Fitting a nanobody to a methionine-rich surface

A protein surface made largely of methionine, leucine and glycine poses an awkward chemical problem. Its greasy side chains are worth burying, but they are flexible and offer few of the directional interactions that hold a partner in one orientation. Our target, a DUF2267 domain-containing protein from Hyphomicrobiales, presents such a surface across its helices and loops.

The target sequence: MEELIARVAAAADIPADQAERAIGLIFAFLRREAPDEVDDMLRQVPGAAEAADRGAADKPKPGGMMGGLMSLMGDGGGLMGLATQLTGIGLGTGEMTTIGKEIFAYARETAGDERVRKVAAAVPGLGQFV

The starting nanobody: QVQLVESGGGLVQAGGSLRLSCAASGYDVDDNAIGWFRQAPGKEREGVAAMDALFRLPLYADSVKGRFTISRDKGKNTVYLQMDSLKPEDTATYYCAALRLTSRGLVPTHWGQGTQVTVSS

Modelled complex:
């Protein structure tokens, strides 16, 4: 996990603690959306399951009342819910794109292409990252 | 600067269909988030549908899921809202909006002038 954190921090030009927080939120989200596929992938990455556990406990406060706008998020919020959480810890969309690409590059190196493809198939909207 | 021009509104009977268009300038619809909102008399403006650039997934209000479809034509720099199975409660002024991702979700930054949709029973 320290290697992934260092790579993400360098690629997105962000502090290591912010990178670690982002990775945790992303892994927790993925595990929630596709538990079987993501658990299989995370078992191949040392420390990743623990990072996902920290991300699941990490609850950035929403930026206020979401009224009619929350109706667009639908049940569970999906990837846009993750994106709002990442914005809440100080990340922009350019940094999110870089972080996502780096995480899946690392996952391909450590868990293999097939496991990454199964995760991407189970969570629609990840196409540009894998 | 950013300009958004809606068209395609009108009067339609319940069960009918309309297609709204939002022509954008100064704002690339393929690289940026854009969405549709509506405001009925005496009600707050509410989100109807949106599509972001990050995931390119359509988002819909629960009240319109399965009936409305958002799409874009990057060649015309235009976003569409196909509205099928229209109901009288869909009567509203419909607005196109440029959206920015925030910790509160997608937030409008620029608005079009609006187009009236009236669904008669």
């Amino acid at each position: 996990m320290e290697e992934l954190i260092a790579r993400v921090a360098a690629a997105a030009d962000i502090p290591a603690d912010q990178a670690e927080r982002a990775i945790g939120l992303i892994f927790a989200f993925l595990r929630r959306e596709a538990p079987d596929e993501v658990d299989d992938m995370l078992r191949q990455v040392p420390g990743a399951a623990e990072a996902a556990d920290r991300g699941a406990a990490d609850k950035p406060k929403p930026g206020g009342m979401m009224g009619g706008l929350m109706s667009l998020m639908g049940d569970g919020g999906g990837l846009m819910g993750l994106a709002t959480q990442l914005t809440g810890i100080g990340l922009g969309t350019g940094e999110m794109t870089t972080i996502g690409k780096e995480i899946f590059a690392y996952a391909r190196e450590t868990a293999g292409d097939e496991r990454v493809r199964k995760v991407a198939a189970a969570v629609p909207g990840l196409g540009q990252f894998v | 600067q950013v300009q958004l021009v809606e068209s395609g509104g009108g009067l339609v009977q319940a069960g009918g269909s309309l297609r709204l268009s939002c022509a954008a300038s100064g704002y690339d619809v393929d690289d940026n988030a854009i969405g549709w909102f509506r405001q009925a008399p005496g009600k707050e403006r509410e989100g109807v549908a949106a599509m972001d650039a990050l995931f390119r997934l359509p988002l819909y209000a629960d009240s319109v899921k399965g009936r409305f479809t958002i799409s874009r034509d990057k060649g015309k720099n235009t976003v569409y809202l196909q509205m099928d199975s229209l109901k009288p409660e869909d009567t509203a002024t419909y607005y196109c909006a440029a959206l920015r991702l925030t910790s509160r979700g997608l937030v409008p930054t620029h608005w079009g002038q609006g187009t009236q949709v009236t669904v008669s029973s």

Every structure and binding effect here is computed, not measured. Numbering runs sequentially along each chain, without an antibody scheme. A script picks the mutations and makes each mutant from the best nanobody so far, called the template. At the start, most contacts come from two of the nanobody's binding loops, CDR2 and CDR3.

The first mutant changes D to M at position 52 in CDR2 and S to Q at position 103 in CDR3. The old residues rest on target M80 and T87, respectively. The predicted consequence for complex formation is no real difference. M52 still meets target M80 and Q103 adds target G88, but binder F55 and L59 lose target M80, and binder L101 loses target T93. The gains and losses may cancel.

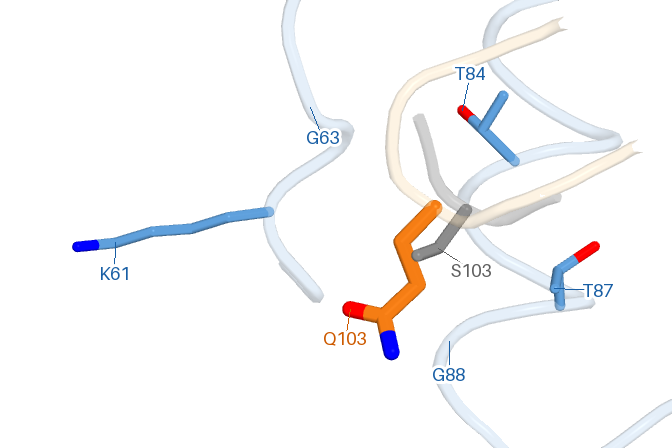
S to Q at position 103 near target T84, T87 and G88, with the old side chain gray, the new one orange and target residues blue. Here and below, any dashes link polar atoms that lie close in one sampled model; only those that persist from model to model count as bonds in the text.

Next come D to F at position 52, beside target M80, and F to Y at position 55, whose ring lies against target L79, M80, A83, G125 and F129. Scoring the pair suggests far poorer binding. The mutant cannot be placed reliably on the target. Burying tyrosine's hydroxyl in such greasy surroundings could be costly, though either mutation may be responsible.

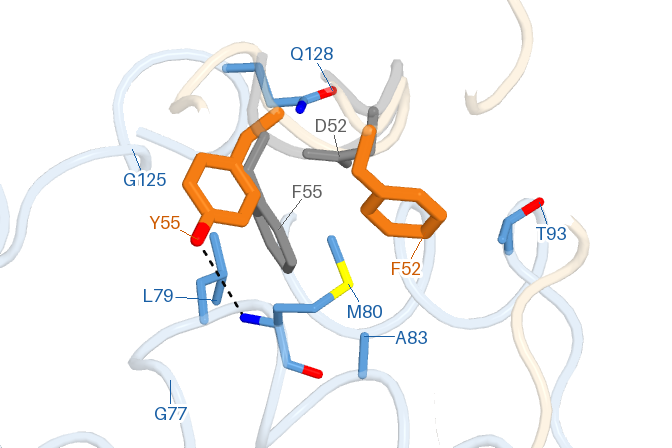
F to Y at position 55 and D to F at position 52, with target L79, M80, A83 and G125.

Another mutant pairs D to F at position 52 with T to D at position 102. D52 contacts target M80, while T102 only grazes target T84 and T87. Compared with the template, the predicted outcome is a loss. No dependable complex emerges. Suspicion falls on F52, which the previous mutant shares, but it is never tested alone.

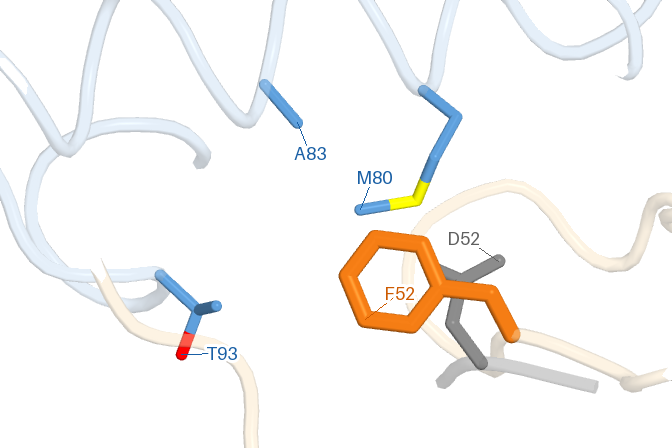
D to F at position 52, with target M80, A83 and T93.

Two leucines change together, L to M at position 54 and L to K at position 101. L54 touches target M96 and makes a backbone hydrogen bond to target Q128, while L101 sits against target A83, T93 and M96. Introducing the pair is expected to lower binding sharply. The binding geometry becomes uncertain, plausibly because lysine brings a charge into a mostly nonpolar patch.

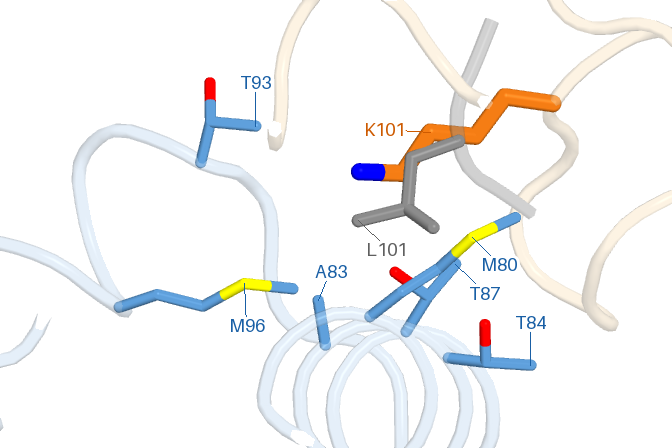
L to K at position 101, with target A83, T84, T93 and M96.

The following mutant makes L to H at position 54, F to V at position 55 and L to I at position 101. Between them, the old residues cover target L79, M80, A83, M96 and F129, among others. This form is predicted to perform far worse than the template. Its contacts cannot be trusted, but valine probably leaves much of the ring's space empty, and histidine is more polar than leucine.

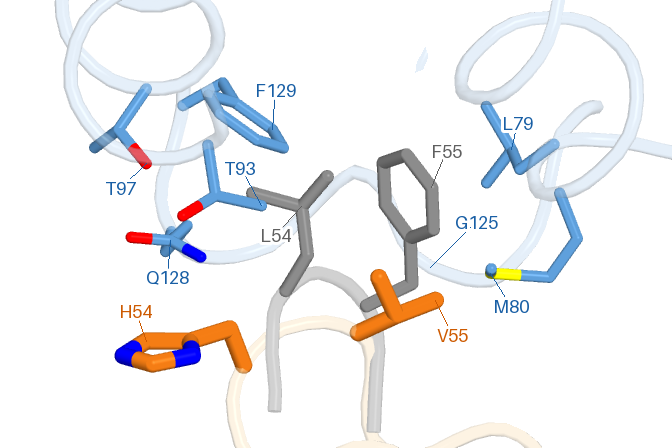
F to V at position 55 and L to H at position 54, laid onto the template's pose near target L79, M80, Q128 and F129.

Now take D to E at position 52, against target M80, and A to S at position 53, which only brushes target Q128. The computed effect on complex formation is negligible. Both new residues keep those contacts, although binder R104 loses target G64. These conservative changes seem to preserve the local chemistry, and the starting design remains the template.

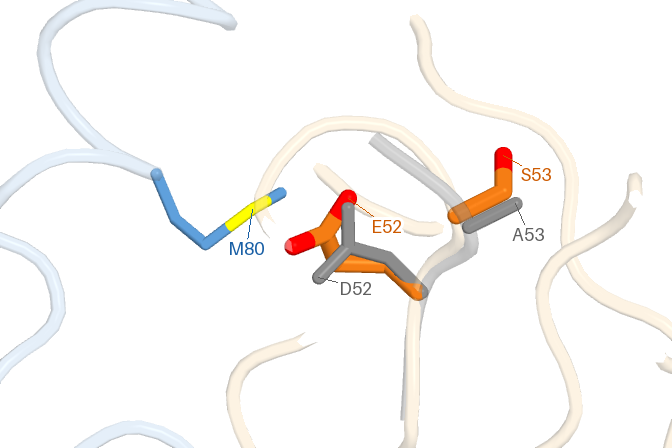
D to E at position 52 and A to S at position 53, with target M80.

The next set is F to W at position 55, L to W at position 57 and S to T at position 103. F55 occupies the patch around target L79 and F129, L57 lies on target P124 and G125, and S103 meets target T87. The calculation points to much poorer binding. No convincing bound arrangement appears, perhaps because two nearby tryptophans overfill this part of the site.

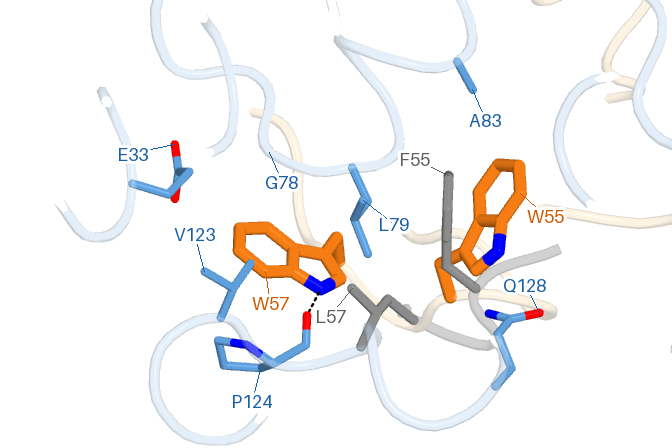
F to W at position 55 and L to W at position 57, with target L79, A83, P124 and Q128.

Another mutant combines D to A at position 52, R to L at position 104 and L to G at position 106. D52 and L106 both touch target M80, and R104 lies along target G63 and G64. Relative to the template, the modelled result is a large loss. The complex is poorly defined. Trimming two side chains that meet the same methionine may remove important packing, and glycine may also loosen CDR3.

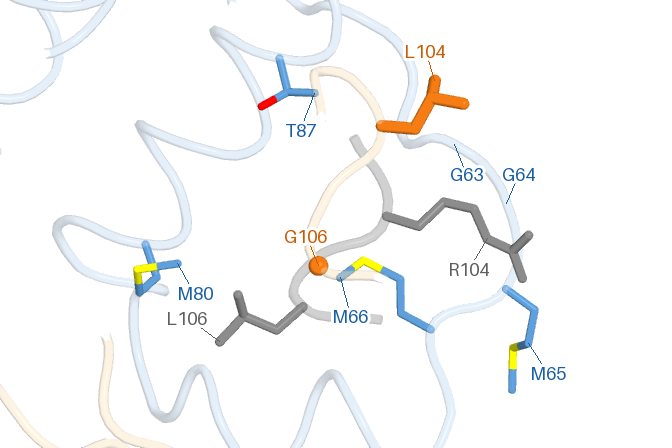
R to L at position 104 and L to G at position 106, laid onto the template's pose near target G63, G64 and M80.

Then come D to G at position 52, R to E at position 104 and G to E at position 105. D52 meets target M80, R104 meets target G63 and G64, and G105 skims target M66 and T84. These mutations are predicted to weaken binding greatly. With no reliable structure, the cause is open: adjacent glutamates might repel each other, or position 52 might need a side chain.

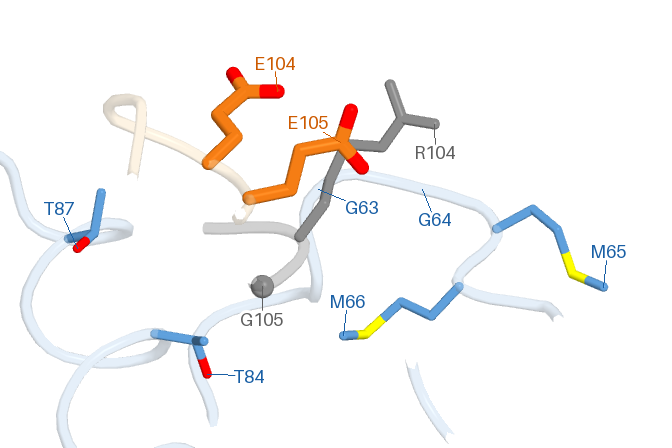
R to E at position 104 and G to E at position 105, laid onto the template's pose near target G63, G64, M66 and T84.

An exchange of hydrophobic residues follows: L to F at position 54, F to L at position 55 and L to F at position 106. The originals touch target M96, the target patch around L79 and F129, and target M80, respectively. In the prediction, this form binds less well than the template. Its placement is uncertain, but since all three positions stay greasy, shape appears to matter too.

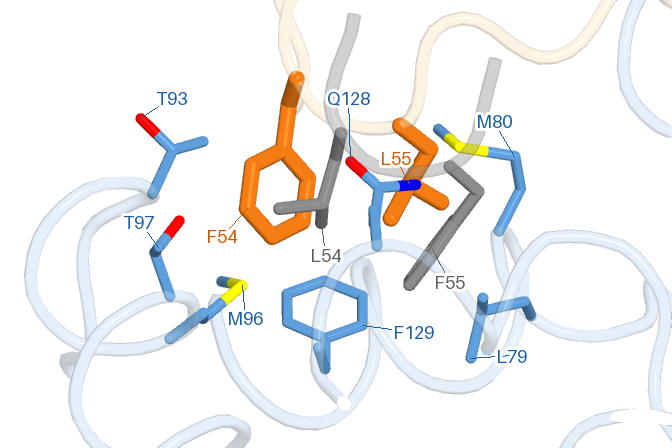
L to F at position 54 and F to L at position 55, with target L79, M80, M96 and F129.

The next mutant carries D to W at position 52, G to E at position 105 and L to W at position 106. D52 and L106 contact target M80, while G105 lightly touches target M66 and T84. For complex formation, the predicted consequence is a gain, and this becomes the template.

W52 spreads over target L79, M80 and A83, and E105 lies against target G64 and M66. W106 contacts target M65 and M80 and hydrogen-bonds to the backbone of target M80, while its own backbone pairs with that of target G64 and M66. Nearby, binder F55 trades target M80 and A83 for T97, binder L54 leaves target M96, and binder L101 gains target T84. Tryptophan plausibly suits this spot because it offers a broad face for methionine and a ring NH for hydrogen bonding, though no single mutation can take the credit.

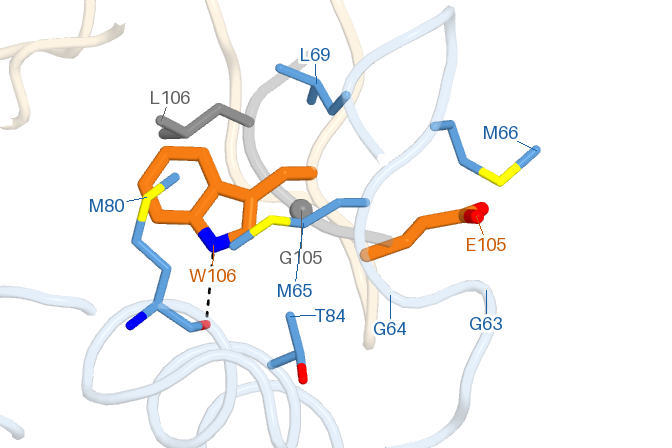
L to W at position 106 and G to E at position 105, with target G64, M65, M66 and M80.

On this template come R to Q at position 56, P to T at position 58 and R to E at position 100. None of the old residues touches the target consistently. Scoring suggests better binding, so all three are carried forward. The new residues make no lasting contact either, and binder W52 loses target L79, so contacts do not explain the gain. Altered loop conformation or charge might contribute.

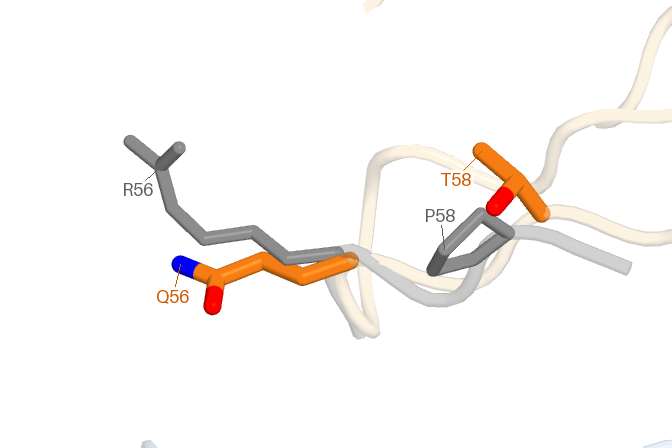
R to Q at position 56 and P to T at position 58, with no target residue close enough to draw.

Next are R to E at position 104 and W to L at position 106. In the current template, R104 only grazes target T84, while W106 lies against target M66, M70 and M80 and keeps its hydrogen bond to the M80 backbone. The predicted outcome against the template is a large loss. The mutant has no trustworthy bound position. Leucine can supply neither the broad ring nor its hydrogen bond, and the charge reversal could add to the cost.

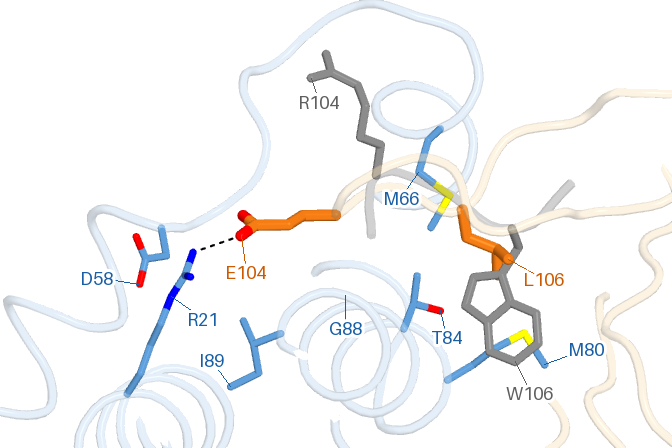
W to L at position 106 and R to E at position 104, with target M66, M80 and T84.

A related mutant makes W to E at position 52, R to Y at position 104 and W to L at position 106. W52 covers target M80 and A83, R104 brushes target T84, and W106 sits among the target's methionines. Introducing these is expected to reduce binding steeply.

The nanobody shifts on the target. E52 and L106 still reach target M80, and Y104 contacts target K61, Q85 and G88 and forms hydrogen bonds involving the backbone. However, binder framework residues F37 and R45 both lose target M65, and F37 loses target M66 too. The new contacts apparently cannot replace the arrangement seen with the tryptophans.

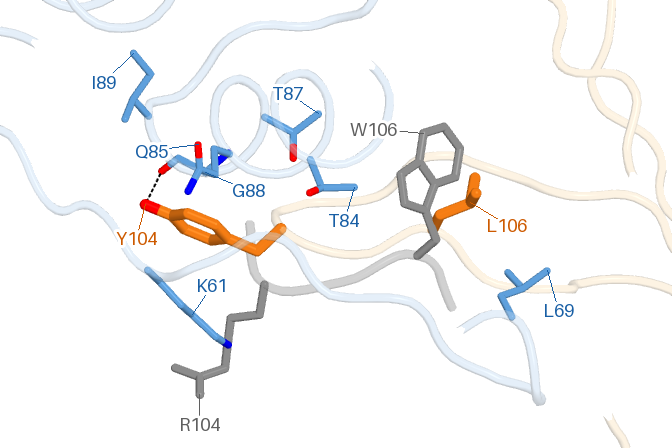
R to Y at position 104 and W to L at position 106, with target K61, L69, T84, Q85 and G88.

The next pair is V to F at position 29, in CDR1, and A to D at position 53. Neither old residue holds a steady contact with the target. This form is predicted to outperform the template, and it takes over that role. The new residues also lack steady contacts, though binder S103 regains target T87. An indirect effect on the loops is possible, but the contacts say little about why.

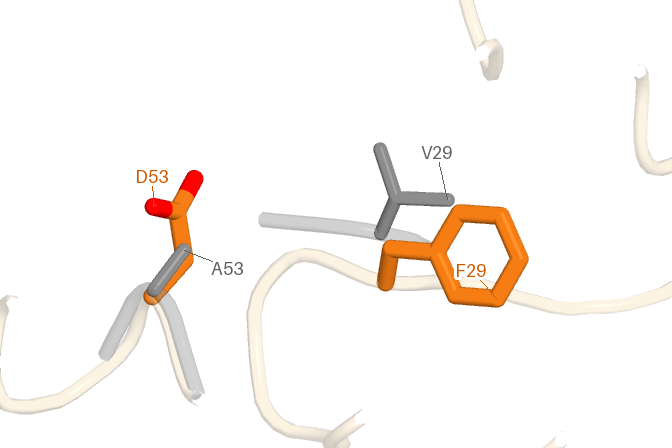
V to F at position 29 and A to D at position 53, with no target residue close enough to draw.

Now consider L to V at position 57 and S to Q at position 103. L57 spans target M73, L79, P124 and G125, and S103 rests on target T87. The modelled effect on complex formation is a loss. V57 keeps only target L79, Q103 hardly reaches target T87 and G88, and among other rearrangements binder L54 and F55 lose target T97. Since Q103 is tolerated in the first mutant, valine's shorter reach is the likelier cause.

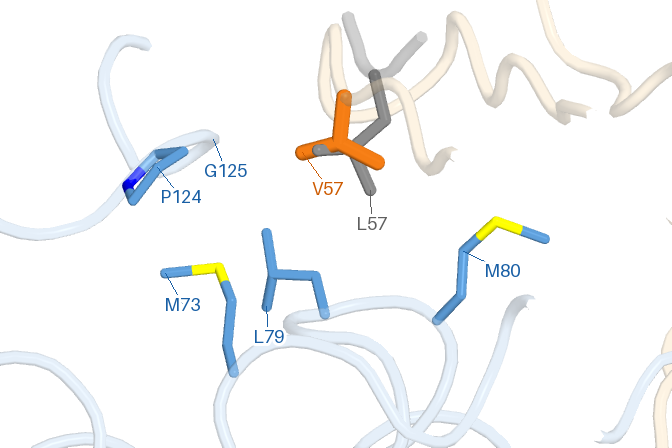
L to V at position 57, with target M73, L79, P124 and G125.

Another mutant brings D to G at position 31, L to V at position 54 and L to V at position 59. D31 has no regular target partner. L54 touches target T93 and T97 and hydrogen-bonds to target Q128, and L59 meets target L69, M73 and M80. Scoring indicates far weaker binding. V54 only skims its neighbours, V59 retains just target M80, and the nanobody shifts, losing framework contacts with target M65 and M66. Valine again seems too short.

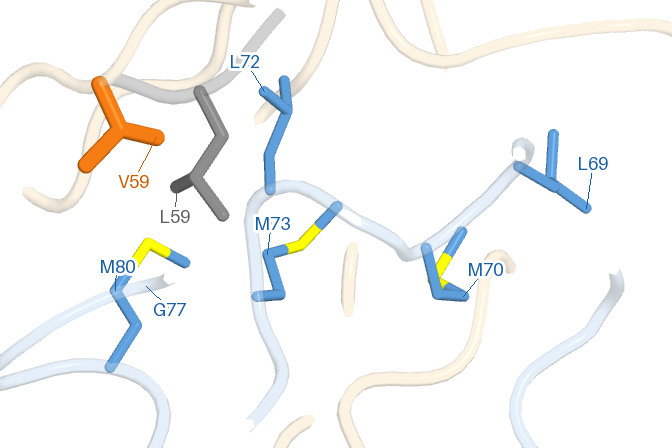
L to V at position 59, with target L69, L72, M73 and M80.

Then come R to Y at position 104, which lightly touches target T84, and V to L at position 107, which has no stable target contact. Set against the template, the predicted outcome is a wash, and neither is kept. Y104 also just grazes target T84, and L107 gains no partner. This tolerance suggests that the earlier Y104 mutant suffers mainly from losing its tryptophans.

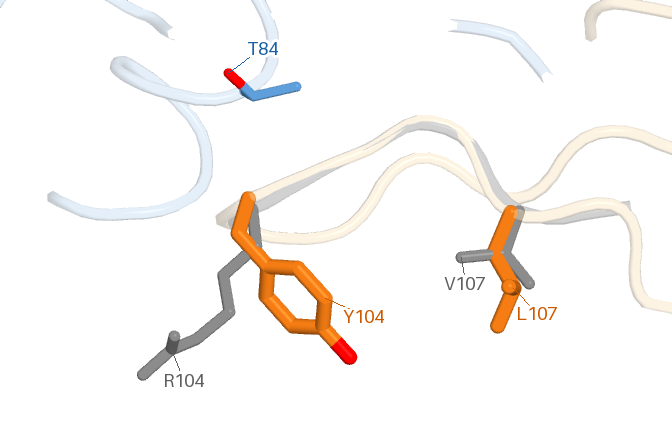
R to Y at position 104 and V to L at position 107, with target T84.

The best design overall carries F29, W52, D53, Q56, T58, E100, E105 and W106. It is predicted to bind far better than the start, and its interface is modelled with confidence.

Its sequence: QVQLVESGGGLVQAGGSLRLSCAASGYDFDDNAIGWFRQAPGKEREGVAAMWDLFQLTLYADSVKGRFTISRDKGKNTVYLQMDSLKPEDTATYYCAALELTSREWVPTHWGQGTQVTVSS

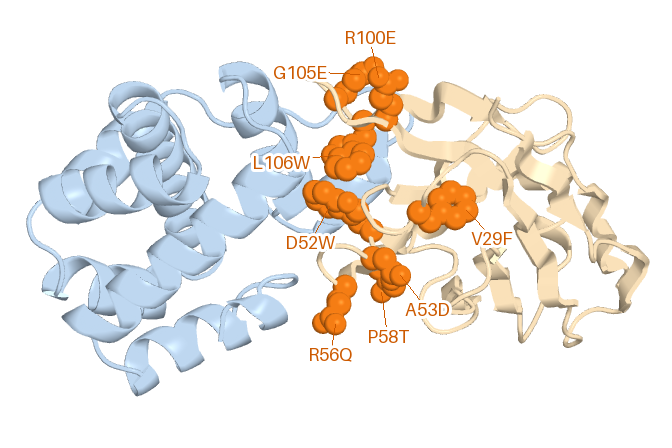
The whole final complex, with the target pale blue, the binder pale orange and side chains that differ from the start as orange spheres.

For this target, the predictions favor broad, closely fitted hydrophobic coverage. At the centre, they favor tryptophans at binder positions 52 and 106 around target M80, with W106 also reaching target M66 and M70 and hydrogen-bonding to the M80 backbone. Around these, they favor keeping phenylalanine at position 55, against target L79 and F129, and leucines at positions 54, 57, 59 and 101. Binder F37, R45, L99, P108 and W111 together cover the target's M65 and M66 loop.

Binder positions 103 and 104 look more forgiving, and acidic residues are accepted at 53, 100 and 105. The changes to avoid, all judged from combined mutations, are shortening the CDR2 leucines to valine, giving up the central tryptophans, charging position 101, replacing F55, and putting large rings at 54 or 57. The predictions favor bulk around target M80 and a close match of shape in the patches beside it.